Biochemist: How does a helical binder grip a surface that is greasy in the middle and charged at the edge? That is the problem posed by this site on glutathione transferase FosA.

Target: MTIKLNHTIVRSRDQREAATFLAEMFDLPAPKPFGPFLDVELGNEVTLAFLDAAADDISAQHYAFLVSDAEFDAIFARIQTRGLDFWADPGRTQKRRINRHDGGRGVYFQDPSGHLLEIITQPYGSE

Starting binder: SLEAALRAGASLDEIISLFYSLFKEVYREIKEAGSEEEKRRALEDVAILMRLWEAYKKGREEGSEAKMEELRKEVREFERRRQ

Here is the predicted structure of the unmutated complex.
């Protein structure tokens, strides 16, 4: 069984800002133009294709990323250095905290368009 | 097809997905071109698709049925060109 997510489209108010933000936060290669999209490729070859949209056409979405412990440390350091808000929970009630669910670490923060990003070091429901 | 989706009043999500798929096809043709003629044609198709996308955005934003009908005709011509 080889079903894999290949790509998803992320609507943003400013695709250059949003795609650059993600690439810089995750230390990924620079976004690549692809027609009206700016593509950011993840380490597992999944593409987030950022597209400009009017505010009324953007519904906040949630994206969770599985990262190594070293990657978590680097990303969390960048969250703090940039002065970004972050939370331990998706309801954004435990501000400036991380969680340790499933034996790992997790944290939520927002992208420039209001999408809720999450990094985790262990998949939820890990045996 | 993109023309059929436009005539049916397809959602923004569906139209975006169709444009993405068409761009993917044309960029693949650029990558796989075996001649300068094939590459030139594929580059022309990218330019056409960009114009069609911008026309879609403007027509939708303005609520202009006249612009949407013009777009549908241009899309039909583009899809014929690709056959």
């Amino acid at each position: 069984m080889t079903i894999k997510l290949n790509h998803t489209i992320v609507r943003s108010r400013d695709q250059r800002e949003a795609a650059t933000f993600l690439a810089e936060m995750f230390d990924l290669p620079a976004p690549k133009p692809f027609g009206p999209f700016l593509d950011v490729e993840l380490g597992n070859e999944v593409t987030l294709a950022f597209l400009d949209a009017a505010a009324d056409d953007i519904s906040a979405q949630h994206y969770a990323f599985l990262v190594s412990d070293a990657e978590f440390d680097a990303i969390f350091a960048r969250i703090q250095t940039r002065g970004l808000d972050f939370w331990a929970d998706p309801g954004r009630t435990q501000k400036r905290r991380i969680n340790r669910h499933d034996g790992g670490r997790g944290v939520y923060f927002q992208d420039p368009s209001g999408h809720l990003l999450e990094i985790i070091t262990q998949p939820y429901g890990s045996e | 097809s993109l023309e059929a989706a436009l005539r049916a009043g397809a959602s923004l999500d569906e139209i975006i997905s169709l444009f993405y798929s068409l761009f993917k096809e044309v960029y693949r043709e650029i990558k796989e071109a075996g001649s300068e003629e094939e590459k030139r044609r594929a580059l022309e198709d990218v330019a056409i698709l960009m114009r069609l996308w911008e026309a879609y955005k403007k027509g939708r934003e303005e609520g202009s049925e006249a612009k949407m009908e013009e777009l549908r005709k241009e899309v039909r011509e583009f899809e014929r060109r690709r056959q």

Structural biologist: Every structure and outcome here is computed, not measured. The target offers a largely nonpolar patch of strand residues, H7, I9, F34, F37, A49 and L51, beside a loop at G35 and P36. Its charges are R11 and, just past the A53–A54 loop, D56 and D57. The binder meets them with its second and third helices.

Biochemist: The mutations are all in the binder. What does Y20N/Y27V do in the first round?

Structural biologist: It makes a far poorer predicted binder. In helix 2, Y20 rests on the target's H7, I9, F34, F37 and A49, while Y27 touches F34 and hydrogen-bonds to the G35 backbone. The variant cannot be placed reliably, probably because two small side chains cannot cover what the rings did.

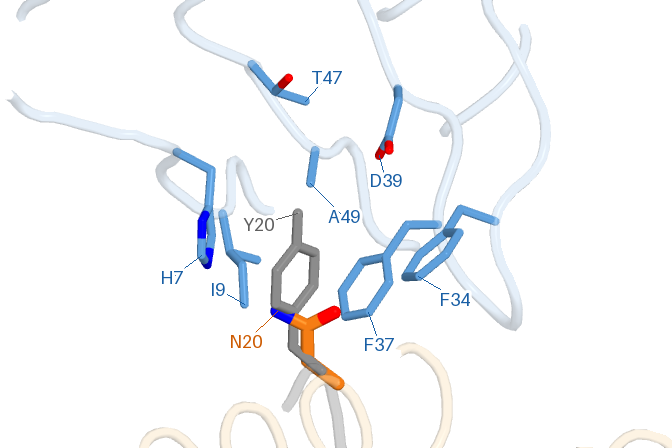
Binder mutation Y20N near target H7, I9, F34 and F37, with the old side chain gray, the new one orange and target residues blue. In every panel, a dashed line is a polar contact in that particular model; some don't hold up in repeat predictions, and the text doesn't count them.

Biochemist: And I30V/K57Y, again on the starting design?

Structural biologist: The modelled interface improves, making this the current lead. In helix 3, K57 had no lasting contact, whereas Y57 lies against the target's A53, A54 and D57 and hydrogen-bonds to D57 and the A54 backbone. Position 30 stays clear of the target, so the tyrosine is the likelier cause.

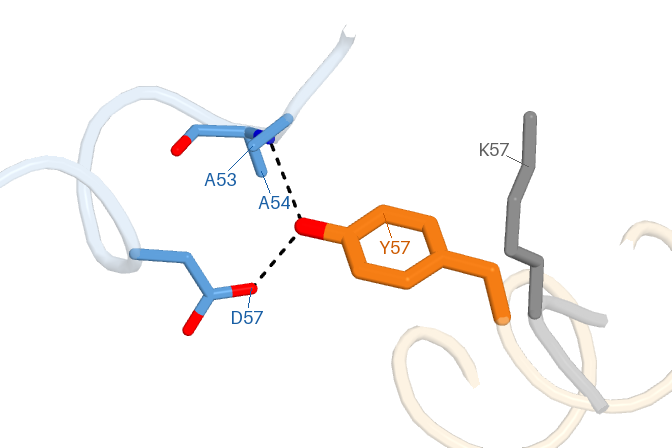
Binder mutation K57Y beside target A53, A54 and D57.

Biochemist: What about Y20W/W53Y/R60K?

Structural biologist: That is predicted to destabilize the complex severely. Besides Y20, it replaces W53, which covers the target's P36 and L51, and R60, which forms a salt bridge with D57. Ring size and reach may matter even within a chemical class, but no dependable binding mode emerges to show which mutation hurts.

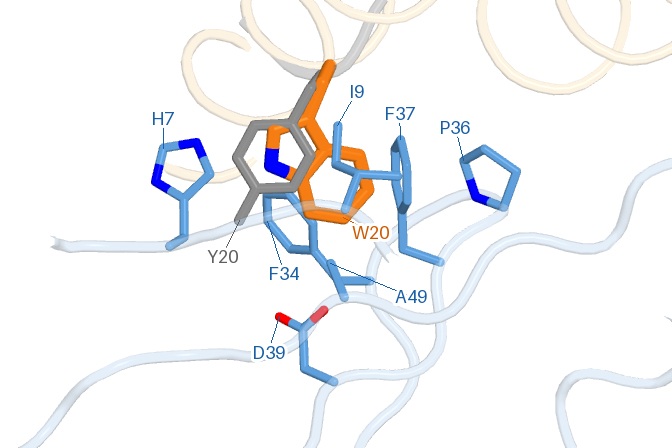
Binder mutation Y20W, laid onto the earlier design's pose, near target H7, I9, F34 and F37.

Biochemist: How does L12I/Y27R fare?

Structural biologist: The modelled interaction gets weaker. L12, in helix 2, touches the target's R11 and D57, but isoleucine keeps only D57. R27 still meets F34 yet loses the tyrosine's packing and hydrogen bond at G35, so both positions give up some contact.

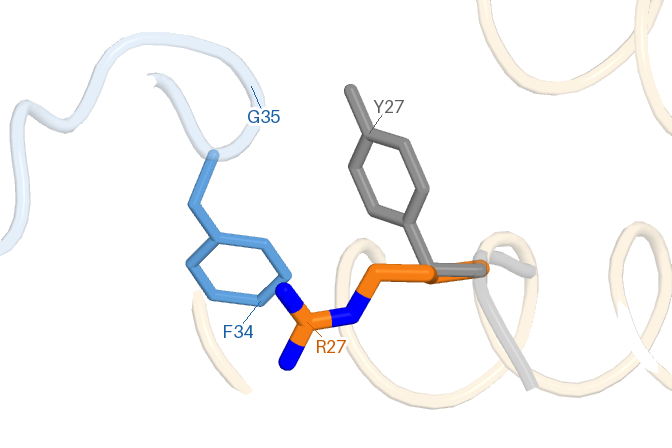
Binder mutation Y27R beside target F34 and G35.

Biochemist: Next is L12V/I16L/M50Q.

Structural biologist: Expected affinity falls sharply, and the binder's placement becomes uncertain. In the current lead, I16 nestles against the target's I9, F37 and L51, and M50 lies over G35 and P36. Shortening L12, reshaping I16 and making position 50 polar may together spoil the nonpolar fit.

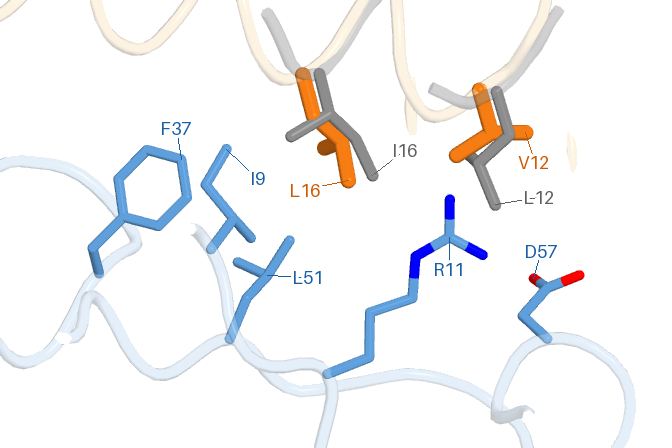
Binder mutations I16L and L12V near target I9, R11, F37, L51 and D57.

Biochemist: What happens with F23Y/Y57H/R60K?

Structural biologist: The modelled interface deteriorates badly, leaving no trustworthy arrangement to inspect. F23, in helix 2, normally spans the target's F34, G35 and P36, where an added hydroxyl might not fit. The other mutations shorten side chains that reach the target's D57, so the blame cannot be apportioned.

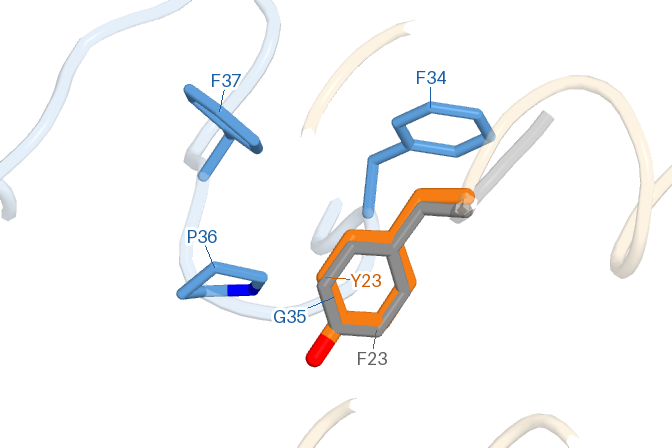
Binder mutation F23Y beside target F34, G35, P36 and F37.

Biochemist: And I16E/K24R?

Structural biologist: It is a much poorer predicted binder, with no settled position on the target. K24 leans on the target's F34, and arginine preserves its charge. I suspect E16 more, since burying a carboxylate against I9, F37 and L51 would mean stripping away its water.

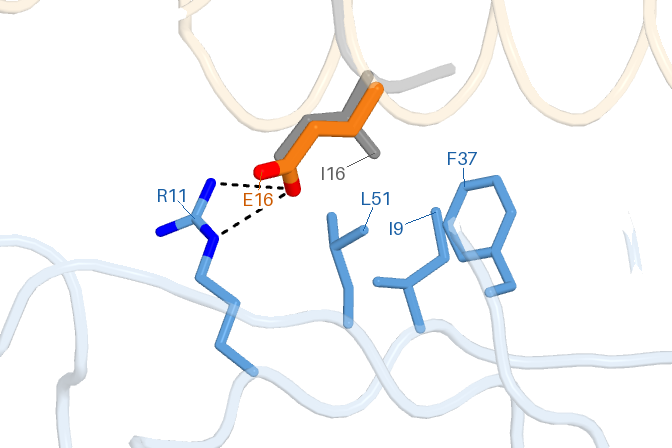
Binder mutation I16E near target I9, R11, F37 and L51.

Biochemist: Where does Y27Q/R60N leave us?

Structural biologist: It is expected to reduce affinity. Q27 keeps the target's F34 but lets go of G35. Neutral, shorter N60 loses the salt bridge to D57, and the binder's Y57 also stops packing against A54.

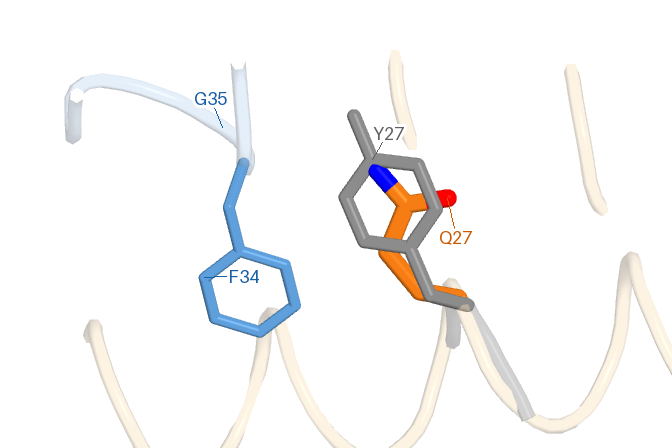
Binder mutation Y27Q beside target F34 and G35.

Biochemist: What does D13E/E61R do?

Structural biologist: It is predicted to stabilize the complex and becomes the current lead. E13 preserves the salt bridge to the target's R11. In helix 3, E61 only grazed A54, while R61 takes over the packing there from Y57 and forms salt bridges with D56 and D57. Turning a negative charge positive beside those aspartates plausibly explains the gain.

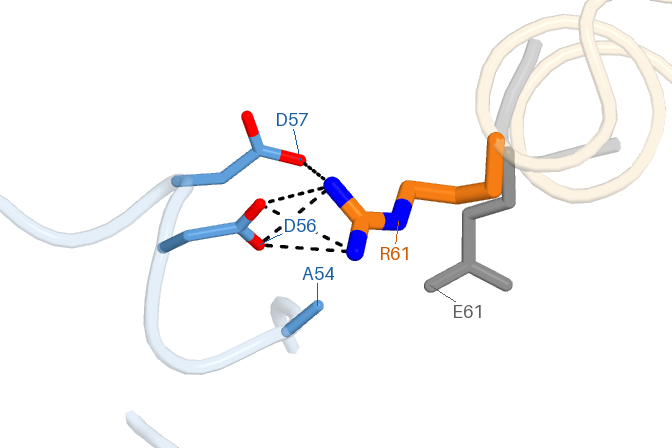
Binder mutation E61R beside target A54, D56 and D57.

Biochemist: Then Y20W/K24L/Y57W?

Structural biologist: The modelled interaction gets far weaker, and its geometry is unresolved. W57 lacks the tyrosine hydroxyl, L24 alters a contact with the target's F34, and W20 may crowd the strands. Both variants carrying Y20W do badly, though neither tests it alone.

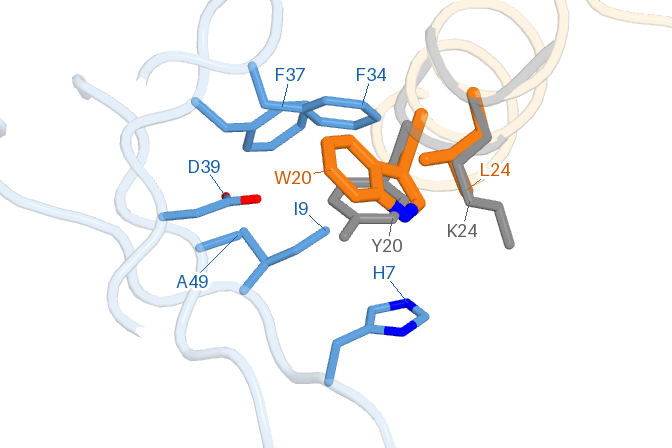
Binder mutations Y20W and K24L, laid onto the earlier design's pose, near target H7, I9, F34 and F37.

Biochemist: How about Y27D/V46F/M50E?

Structural biologist: This is a better predicted binder, and all three mutations pass into the current lead. V46, in helix 3, made no lasting contact, but F46 settles onto the target's F34 and G35. D27 keeps only F34, giving up the hydrogen bond, and E50 keeps G35 but not P36. The new ring seems to outweigh those losses, although it is not tested separately.

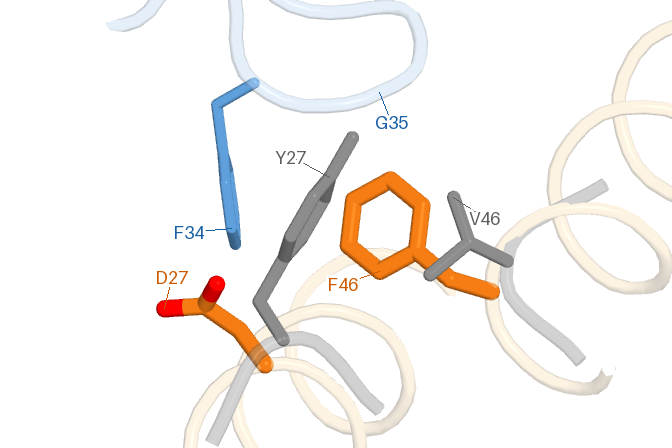
Binder mutations Y27D and V46F beside target F34 and G35.

Biochemist: What comes of I16T/W53Y/Y57F?

Structural biologist: Predicted affinity drops steeply. I16 reached the target's I9, R11, F37 and L51, while smaller T16 retains only L51. Y53 keeps the tryptophan's partners, but F57, with no hydroxyl, loses the hydrogen bonds and merely brushes D52 and A53. The binder's R61 also releases A54 and D56.

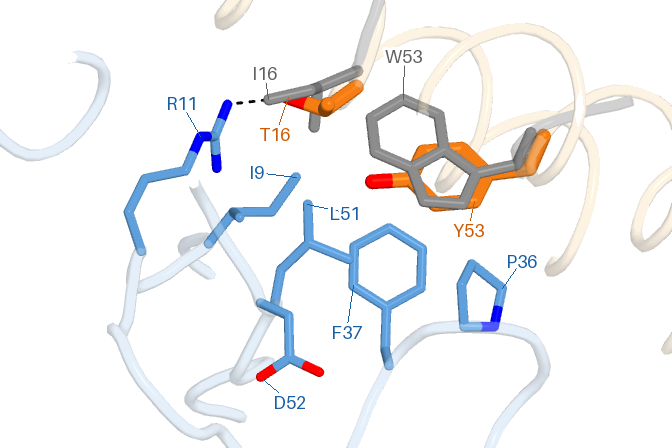
Binder mutations I16T and W53Y near target I9, P36, F37 and L51.

Biochemist: And F23Q/D27E/R60L?

Structural biologist: The modelled interface deteriorates greatly. Q23 and E27 touch the same target residues as before, while L60 forfeits the salt bridge to D57. R60N lost that bridge at less cost, so replacing the ring at 23 with an amide may also matter, though the contacts don't show it.

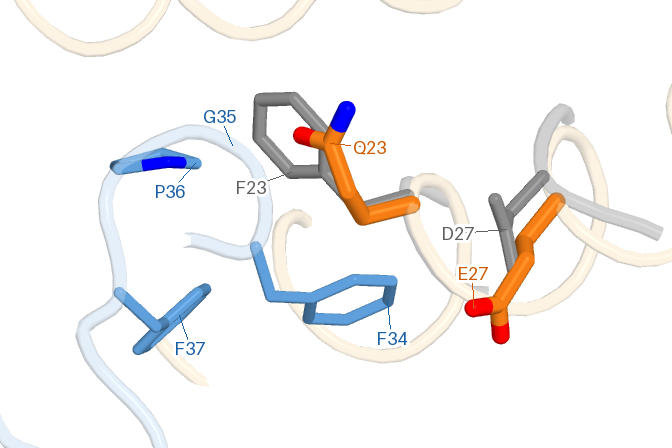
Binder mutations F23Q and D27E beside target F34, G35, P36 and F37.

Biochemist: What about V30I/Y57K/R61E?

Structural biologist: Restoring those starting residues is predicted to destabilize the complex. Position 30 remains out of contact, and neither K57 nor E61 holds the target. The hydrogen bonds and salt bridges they replace, around the target's A54, D56 and D57, all disappear.

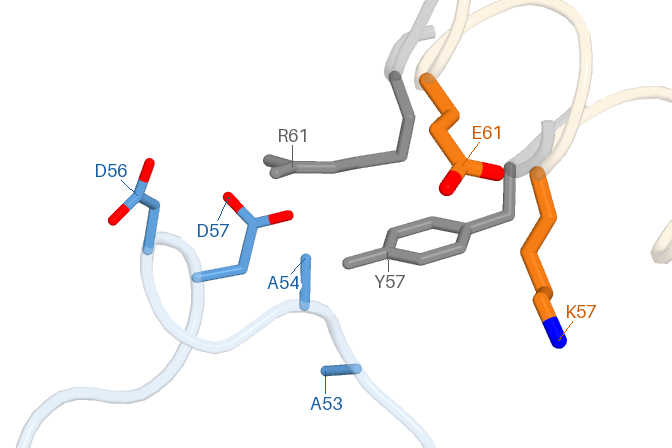
Binder mutations Y57K and R61E near target A53, A54, D56 and D57.

Biochemist: How does F23V/D27E compare?

Structural biologist: It is a poorer predicted binder. V23 touches the target's F34 and F37 but no longer G35 or P36, while E27 keeps F34. Valine is nonpolar, but apparently too small to span the loop.

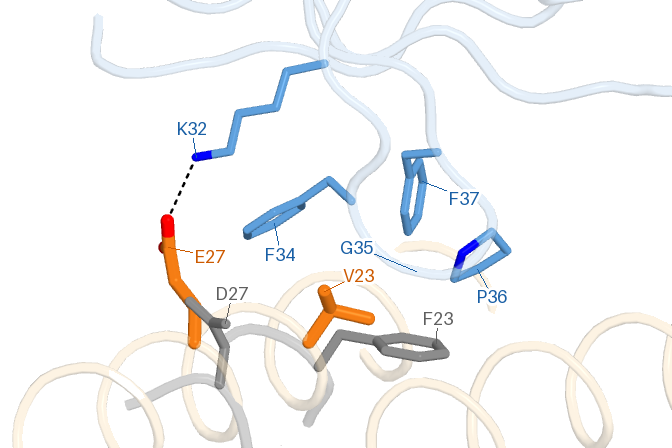
Binder mutations F23V and D27E beside target F34, G35, P36 and F37.

Biochemist: And moving a hydroxyl, with F46Y/Y57F?

Structural biologist: The modelled interaction gets much weaker. Y46 gains a hydrogen bond to the target's G35 backbone but leaves F34, and F57 loses its hold entirely. The binder's Y20 also trades F34 for D39 and A49, hydrogen-bonding to D39. These new bonds evidently fail to repay the losses.

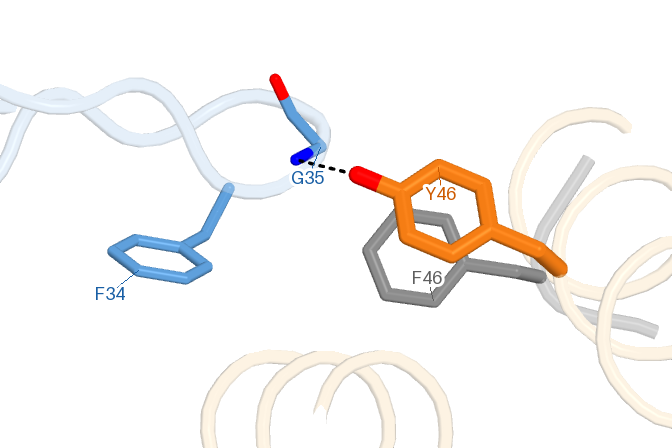
Binder mutation F46Y beside target F34 and G35.

Biochemist: What does Y57H/R61K give?

Structural biologist: It is expected to reduce affinity greatly. H57 touches only the target's A53, without the tyrosine's hydrogen bonds. K61 stays positive yet makes no lasting contact, suggesting that arginine's reach and broad guanidinium group matter as well as charge.

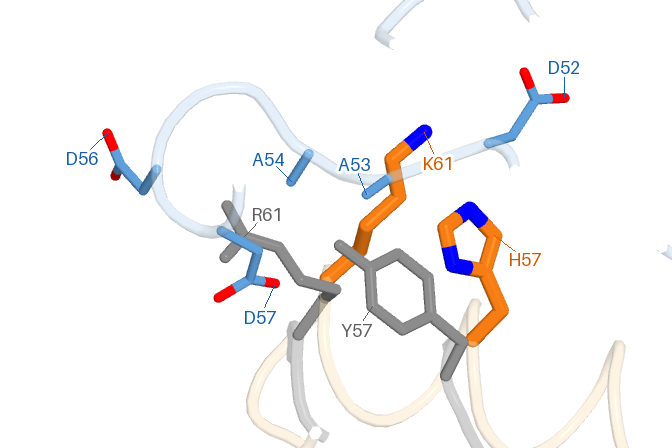
Binder mutations Y57H and R61K near target A53, A54, D56 and D57.

Biochemist: And F23H/R60G?

Structural biologist: That is a far poorer predicted binder. H23 keeps the target's F34 and P36 but loses G35. G60 removes the salt bridge and may loosen helix 3, since the binder's Y57 stops packing on the target's D57, and R61 releases A54 and D56.

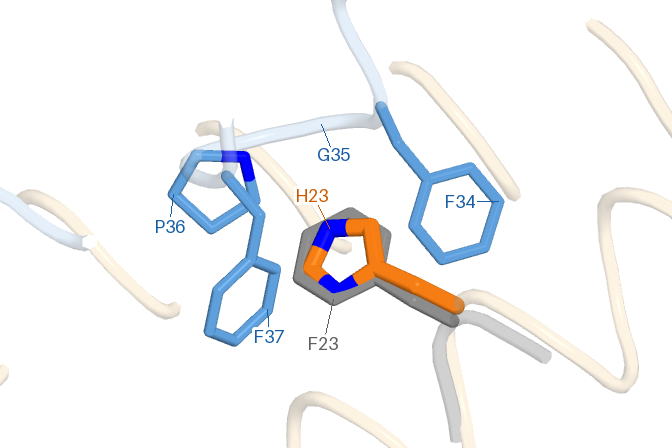
Binder mutation F23H beside target F34, G35, P36 and F37.

Biochemist: Which design is best overall?

Structural biologist: The one from round 11, carrying D13E/Y27D/I30V/V46F/M50E/K57Y/E61R. It is a far better predicted binder than the start, and its interface is modelled with confidence.

Final binder: SLEAALRAGASLEEIISLFYSLFKEVDREVKEAGSEEEKRRALEDFAILERLWEAYYKGRREGSEAKMEELRKEVREFERRRQ

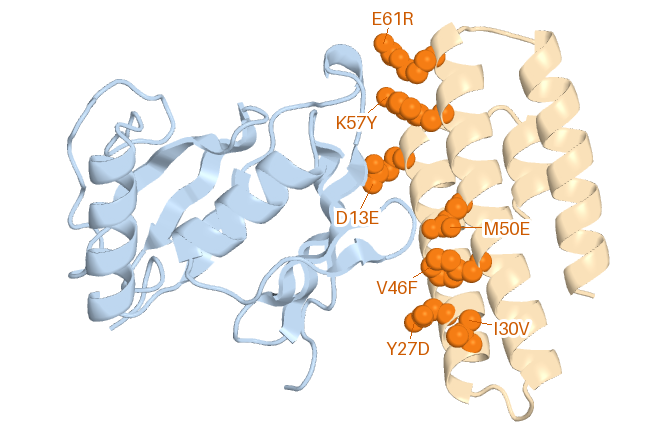
The final complex, with the target pale blue, the binder pale orange and side chains that differ from the start as orange spheres.

Biochemist: So what does this target want from a binder?

Structural biologist: The predictions favor a well-fitted nonpolar center, with the binder's I16 and Y20 on the target's strands, F23 and F46 over F34 and G35, and W53 across P36 and L51. At the acidic edge they favor Y57, for its ring and hydroxyl, plus arginines at 60 and 61. L12 and an acid at 13 suit the target's R11. Positions 27 and 50 can be acidic, at least alongside F46.

They disfavor smaller or polar residues at 16 and 23, replacing Y20 or Y57, and giving up either arginine. Even conservative swaps warrant caution, although mutations always come in groups here, so each single preference is an inference.